The target was peptide deformylase from an unclassified Candidatus Omnitrophota bacterium, an enzyme that removes the formyl group from the start of newly made proteins. The site brought together loops, strands and helices, mixing hydrophobic surface with several acidic side chains.

Target sequence: MALLKVLEYPNPILTKKASLVSKNELKSLRFVQDMIDTMYHEDGVGLAAPQVAISKRIIVVSPDAQRGKERIYINPEIVESSKEEEIAVEGCLSLPGISCEVRRAKKIKLRSWDLNGAELAEEFENFSARVVQHEIDHLNGILLIDRVDFNRRQALLGSYRRL

The starting design, a helical minibinder of 93 residues: DKELEELIEEAKYALFEAIVEKDKKKIKEALKRLKKLIREYLIRKGKDNPENFEEQDKIFKDLEERFVKKKRTPNAAFKAQMFFYKLKDLISK

At the outset, the binder's fourth helix lay across target residues including Val45, Phe127 and Arg130, while the loop before it met the target's Glu42 and Asp43. All structures and binding changes here came from a model's prediction of each interface, not from measurement. Each round mutated the best design so far, called the parent sequence, and was compared with it.

## Round 1: F78Q

Phe78, on the binder's fourth helix, sat against the target's Val45, Glu90, Gly91, Phe127, Arg130 and His134. When it became glutamine, computed binding went down sharply. The model could no longer place the binder with confidence, so there were no new contacts to interpret. A flexible, polar amide was probably a poor substitute for a flat hydrophobic ring.

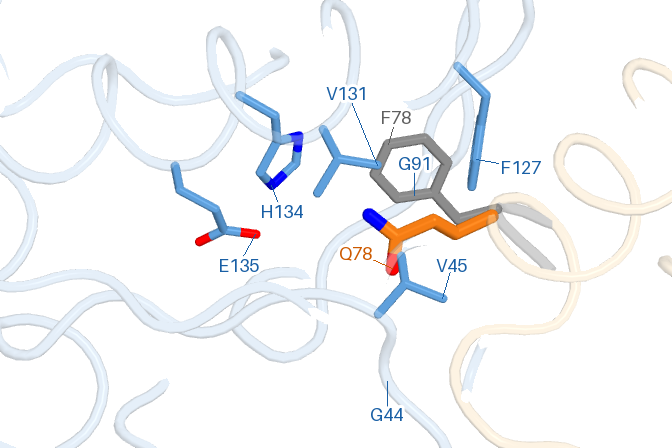
F78Q, with the old side chain in gray, the new one in orange, and target residues including Val45, Phe127 and His134 in blue. These views use one predicted model apiece and draw its polar contacts as dashes; the text goes by what most predictions agree on, which may be fewer bonds.

## Round 2: F78Y

F78Y kept the binder's ring between target Val45, Phe127 and His134 but added a hydroxyl. The calculation strongly disfavored it, and again no reliable binding position emerged. The pocket may have lacked either room for the hydroxyl or a hydrogen-bond partner to repay the cost of burying it.

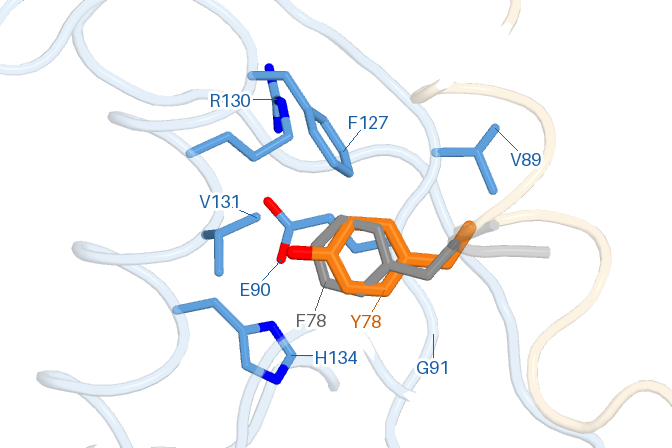
F78Y with target residues including Gly91, Phe127, Arg130 and His134.

## Round 3: F16Y and Q81T

The binder's Phe16, on the first helix, rested on target Val89, and its Gln81, on the fourth, touched target Ala88. With F16Y and Q81T together, computed binding went up, and this became the parent sequence.

Tyr16 still rested on Val89, whereas Thr81 hydrogen-bonded to the Val89 backbone and touched target Phe127. Threonine offers both a hydroxyl and a methyl group on a short side chain, which plausibly suited a strand beside an aromatic ring. Neither mutation was tested alone, however.

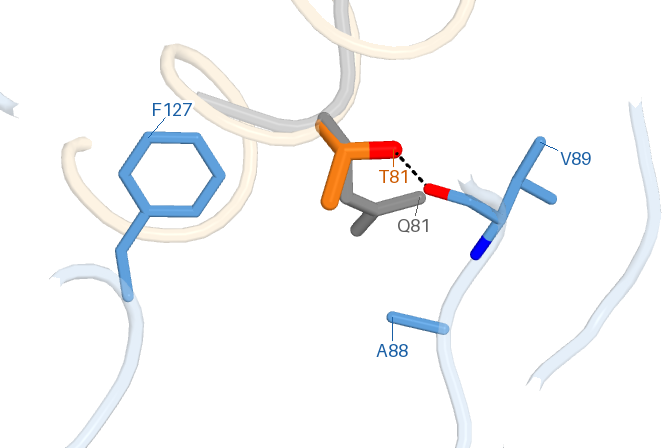
Q81T with the target's Ala88, Val89 and Phe127.

## Round 4: Y16Q and P74R

These mutations replaced the binder's Tyr16, which touched target Val89, and its loop residue Pro74, which lay against target Glu42 and Asp43. Computed binding held about level, and the parent sequence stayed. Gln16 still reached Val89, while Arg74 formed a salt bridge with Glu42 and a backbone hydrogen bond to Asp43. Both positions may have been tolerant, or a gain at one may have offset a loss at the other.

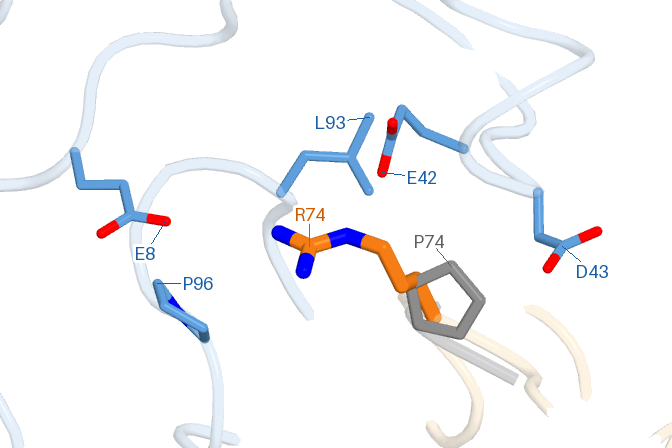
P74R with target residues including Glu42, Asp43 and Leu93.

## Round 5: F78Y

F78Y was now made in a binder carrying Tyr16 and Thr81, where Phe78 had the same neighbors as before. Computed binding went down. This time the tyrosine could be placed, and it kept the pocket contacts except for target Arg130, suggesting that the hydroxyl disturbed how the ring was seated.

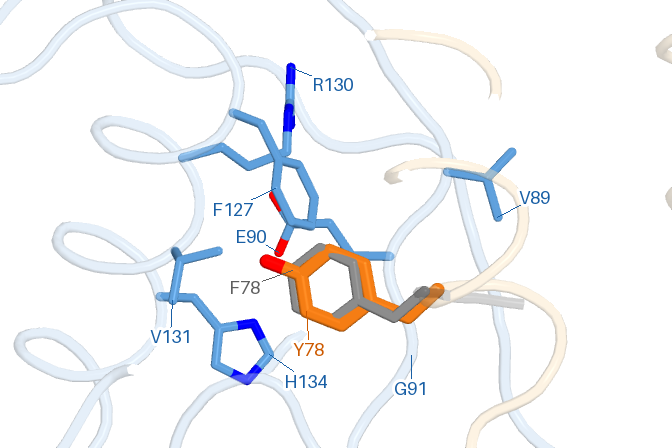
F78Y with target residues including Glu90, Phe127 and Arg130.

## Round 6: K88P

Lys88, late in the binder's fourth helix, formed a salt bridge with target Glu86. Proline there was heavily disfavored by the calculation. It made no lasting target contact, although binder Tyr85 now leaned on Glu86. The lost charge pair was one possible cause. Another was distortion of the helix, since proline lacks the backbone NH that helical hydrogen bonding needs.

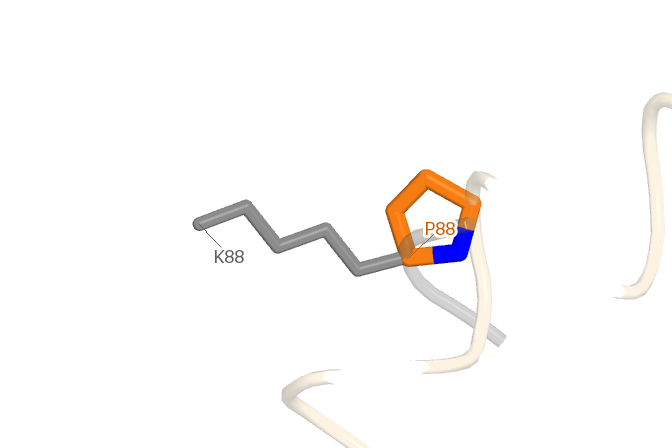
K88P, with the old binder laid onto the new pose and no target residue near enough to draw.

## Round 7: L63M

Leu63, on the binder's third helix, had no persistent contact with the target. Changing it to methionine sent computed binding up, and L63M joined the parent sequence. Met63 made no persistent contact either, so the contacts did not explain the gain. A more flexible side chain may have adjusted the binder's own packing.

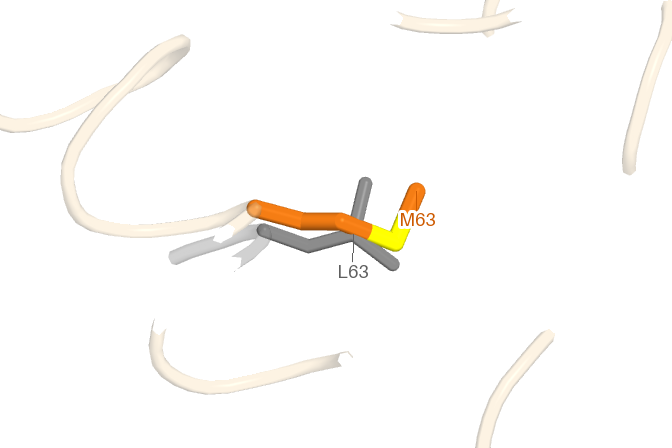
L63M, with no target residue close enough to show.

## Round 8: R66K

Arg66, on the binder's third helix, paired with target Asp43 and hydrogen-bonded to the backbone of target Ala65. R66K left computed binding essentially unchanged and was not kept. Lysine held the salt bridge but not the hydrogen bond, and binder Pro74 lost a contact with target Leu93. Neither lost interaction appeared essential.

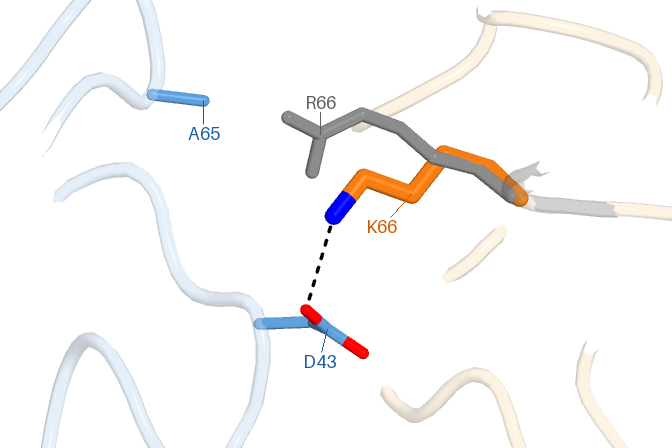
R66K with the target's Asp43 and Ala65.

## Round 9: Y13F, K70T and P74D

Tyr13, on the binder's first helix, touched and hydrogen-bonded to target Glu101. In the binder's loop, Lys70 paired with target Asp43, and Pro74 lay against target Glu42, Asp43 and Leu93. Mutating all three brought computed binding down.

Phe13 and Thr70 had no stable partners, and Asp74 touched target Pro96 instead. Removing a positive charge and adding a negative one beside an acidic patch could have pushed the loop away, though the effects of the mutations could not be separated.

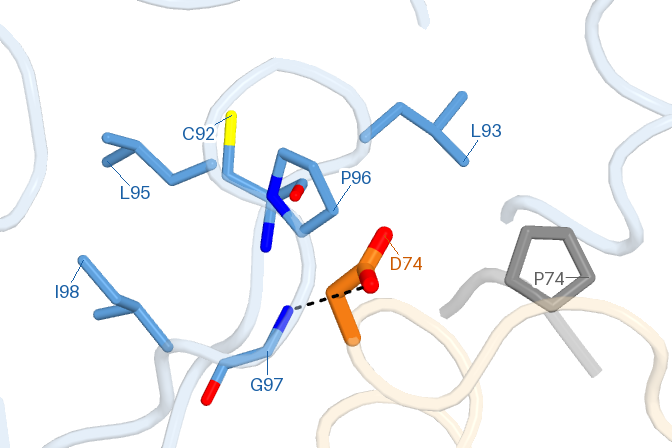
P74D, with the old binder laid onto the new pose and target residues including Leu93 and Pro96.

## Round 10: F78L

F78L put a smaller hydrophobic side chain in place of the binder ring that spanned the pocket from target Val45 to His134. The calculation disfavored the swap. Leu78 still touched target Val45, Glu90 and Phe127 but missed Gly91, Arg130 and His134. Hydrophobicity alone seemed insufficient without the ring's size and shape.

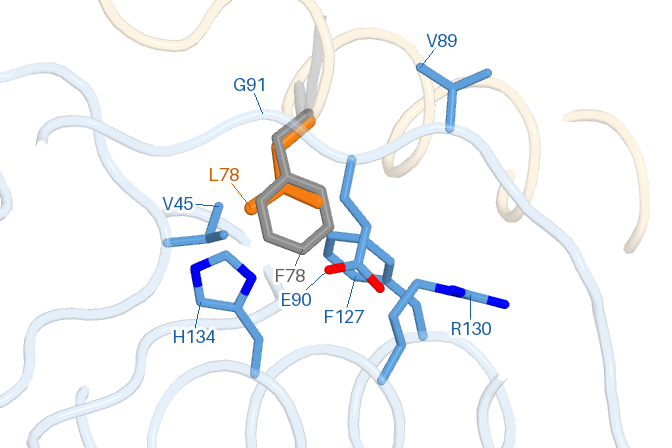
F78L with target residues including Val45, Phe127, Arg130 and His134.

## Round 11: Y13Q and R72K

The binder's Tyr13 was hydrogen-bonded to target Glu101, and its loop residue Arg72 formed a salt bridge with target Glu42. After Y13Q and R72K, computed binding stayed about the same, and the parent sequence was retained. Neither new side chain held on to the target. The original polar contacts may have contributed little, as often happens where water competes for them.

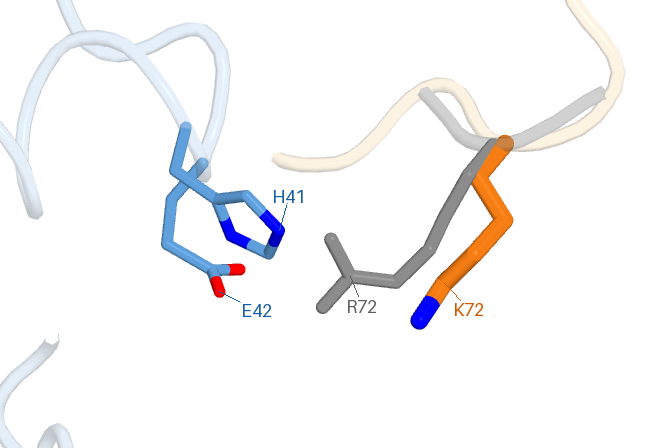
R72K with the target's His41 and Glu42.

## Round 12: Y13W, V20I and K79L

On the binder's first helix, Tyr13 met target Glu101 and Val20 grazed target Ser99. On its fourth, Lys79 held target Asp43 through a salt bridge and a hydrogen bond to the backbone, and also touched Val45 and Ala65. The calculation favored the triple mutant, which became the parent sequence.

Trp13 lay across target Val89 and Glu101, Ile20 still only grazed Ser99, and Leu79 just brushed the lysine's former partners. Binder Thr73 and Asn75 now rested on Asp43, with Asn75 hydrogen-bonding to its backbone. Meanwhile, binder Arg66 lost its salt bridge to Asp43, and Pro74 its contact with target Leu93. The broader ring and the new loop contacts may have outweighed these losses, but no single mutation could be credited.

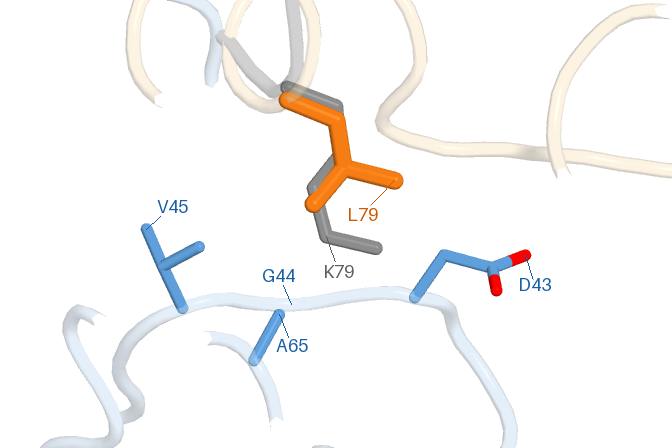
K79L with the target's Asp43, Gly44, Val45 and Ala65.

## Round 13: K88A

Binder Lys88 paired with target Glu86 while sitting near the like charge of target Lys106. Alanine made no real difference to computed binding and was not carried forward. Ala88 had no regular target contact, so the salt bridge looked dispensable, perhaps because the nearby repulsion went with it. Since alanine suits helices, this pointed to backbone disruption as the likelier problem with proline in round 6.

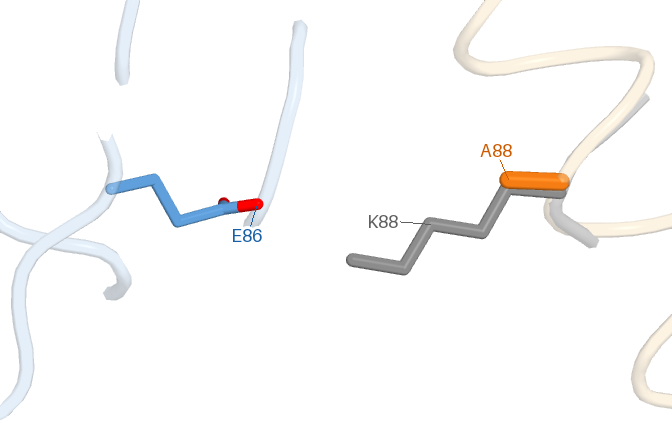
K88A with the target's Glu86.

## Round 14: K32E

K32E reversed a charge on the binder's second helix, where Lys32 made no sustained contact with the target. Computed binding barely moved, and the parent sequence stood. Glu32 found no partner either, and was probably too far from the interface to matter.

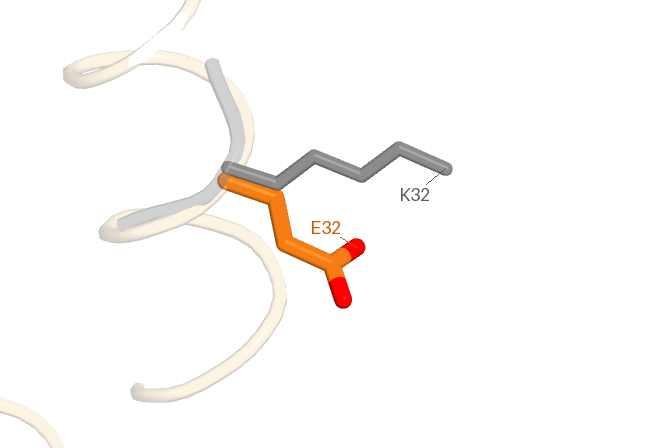
K32E, with no target residue within drawing distance.

## Round 15: F78Y and L79R

Binder Phe78 filled its usual pocket, while neighboring Leu79 lightly touched target Asp43, Val45 and Ala65. With tyrosine and arginine in their places, computed binding went down, and neither was kept.

Tyr78 lacked the contacts with target Arg130 and His134. Binder Arg79 and Arg66 both gained salt bridges to Asp43, but Lys70 and Thr73 let go of it, and Arg66 lost its hydrogen bond to Ala65. The earlier F78Y results made tyrosine the likely cause, leaving arginine's own effect unknown.

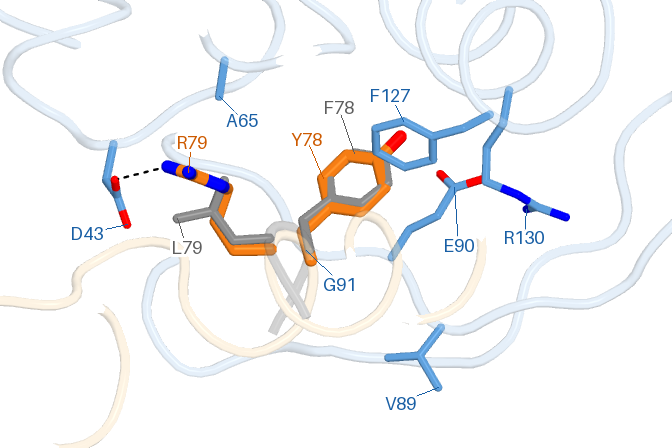
F78Y and L79R with target residues including Asp43, Ala65, Phe127 and Arg130.

## What the predictions favor

The best design came from round 12 and carried Y13W, F16Y, V20I, L63M, K79L and Q81T. Its computed binding was far above that of the starting design, and its interface was predicted with confidence.

Final sequence: DKELEELIEEAKWALYEAIIEKDKKKIKEALKRLKKLIREYLIRKGKDNPENFEEQDKIFKDMEERFVKKKRTPNAAFLATMFFYKLKDLISK

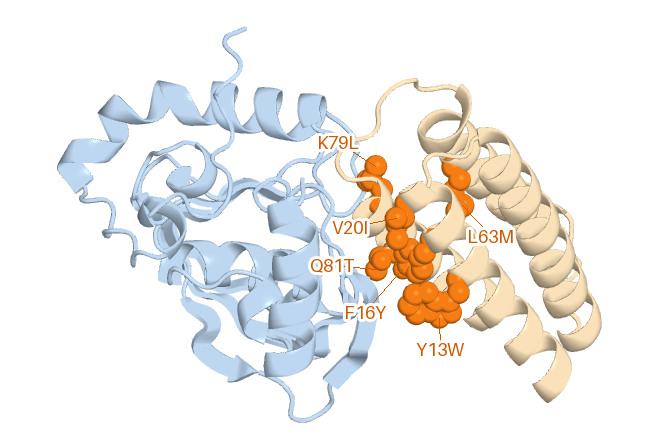
The whole final complex, with the target in pale blue, the binder in pale orange, and side chains that differ from the start as orange spheres.

Above all, the predictions favor phenylalanine at binder position 78, among the target's Val45, Phe127, Arg130 and His134. Glutamine, leucine and tyrosine were all disfavored there. On the same helix, Met82 and Tyr85 also met Phe127, and Tyr85 hydrogen-bonded to target Glu86 and Arg130, though neither binder position was varied.

The favored combinations put threonine at binder position 81 beside the backbone of target Val89, aromatic rings at 13 and 16 against that same residue, isoleucine at 20 and leucine at 79. These were supported only as groups, whereas methionine at 63 helped on its own, without steady target contact.

Individual salt bridges, such as those from binder positions 72 and 88, seemed to matter less than fit. The calculations argue against proline in the fourth helix and, more tentatively, against making the binder's loop more negative where it faces the target's Glu42 and Asp43.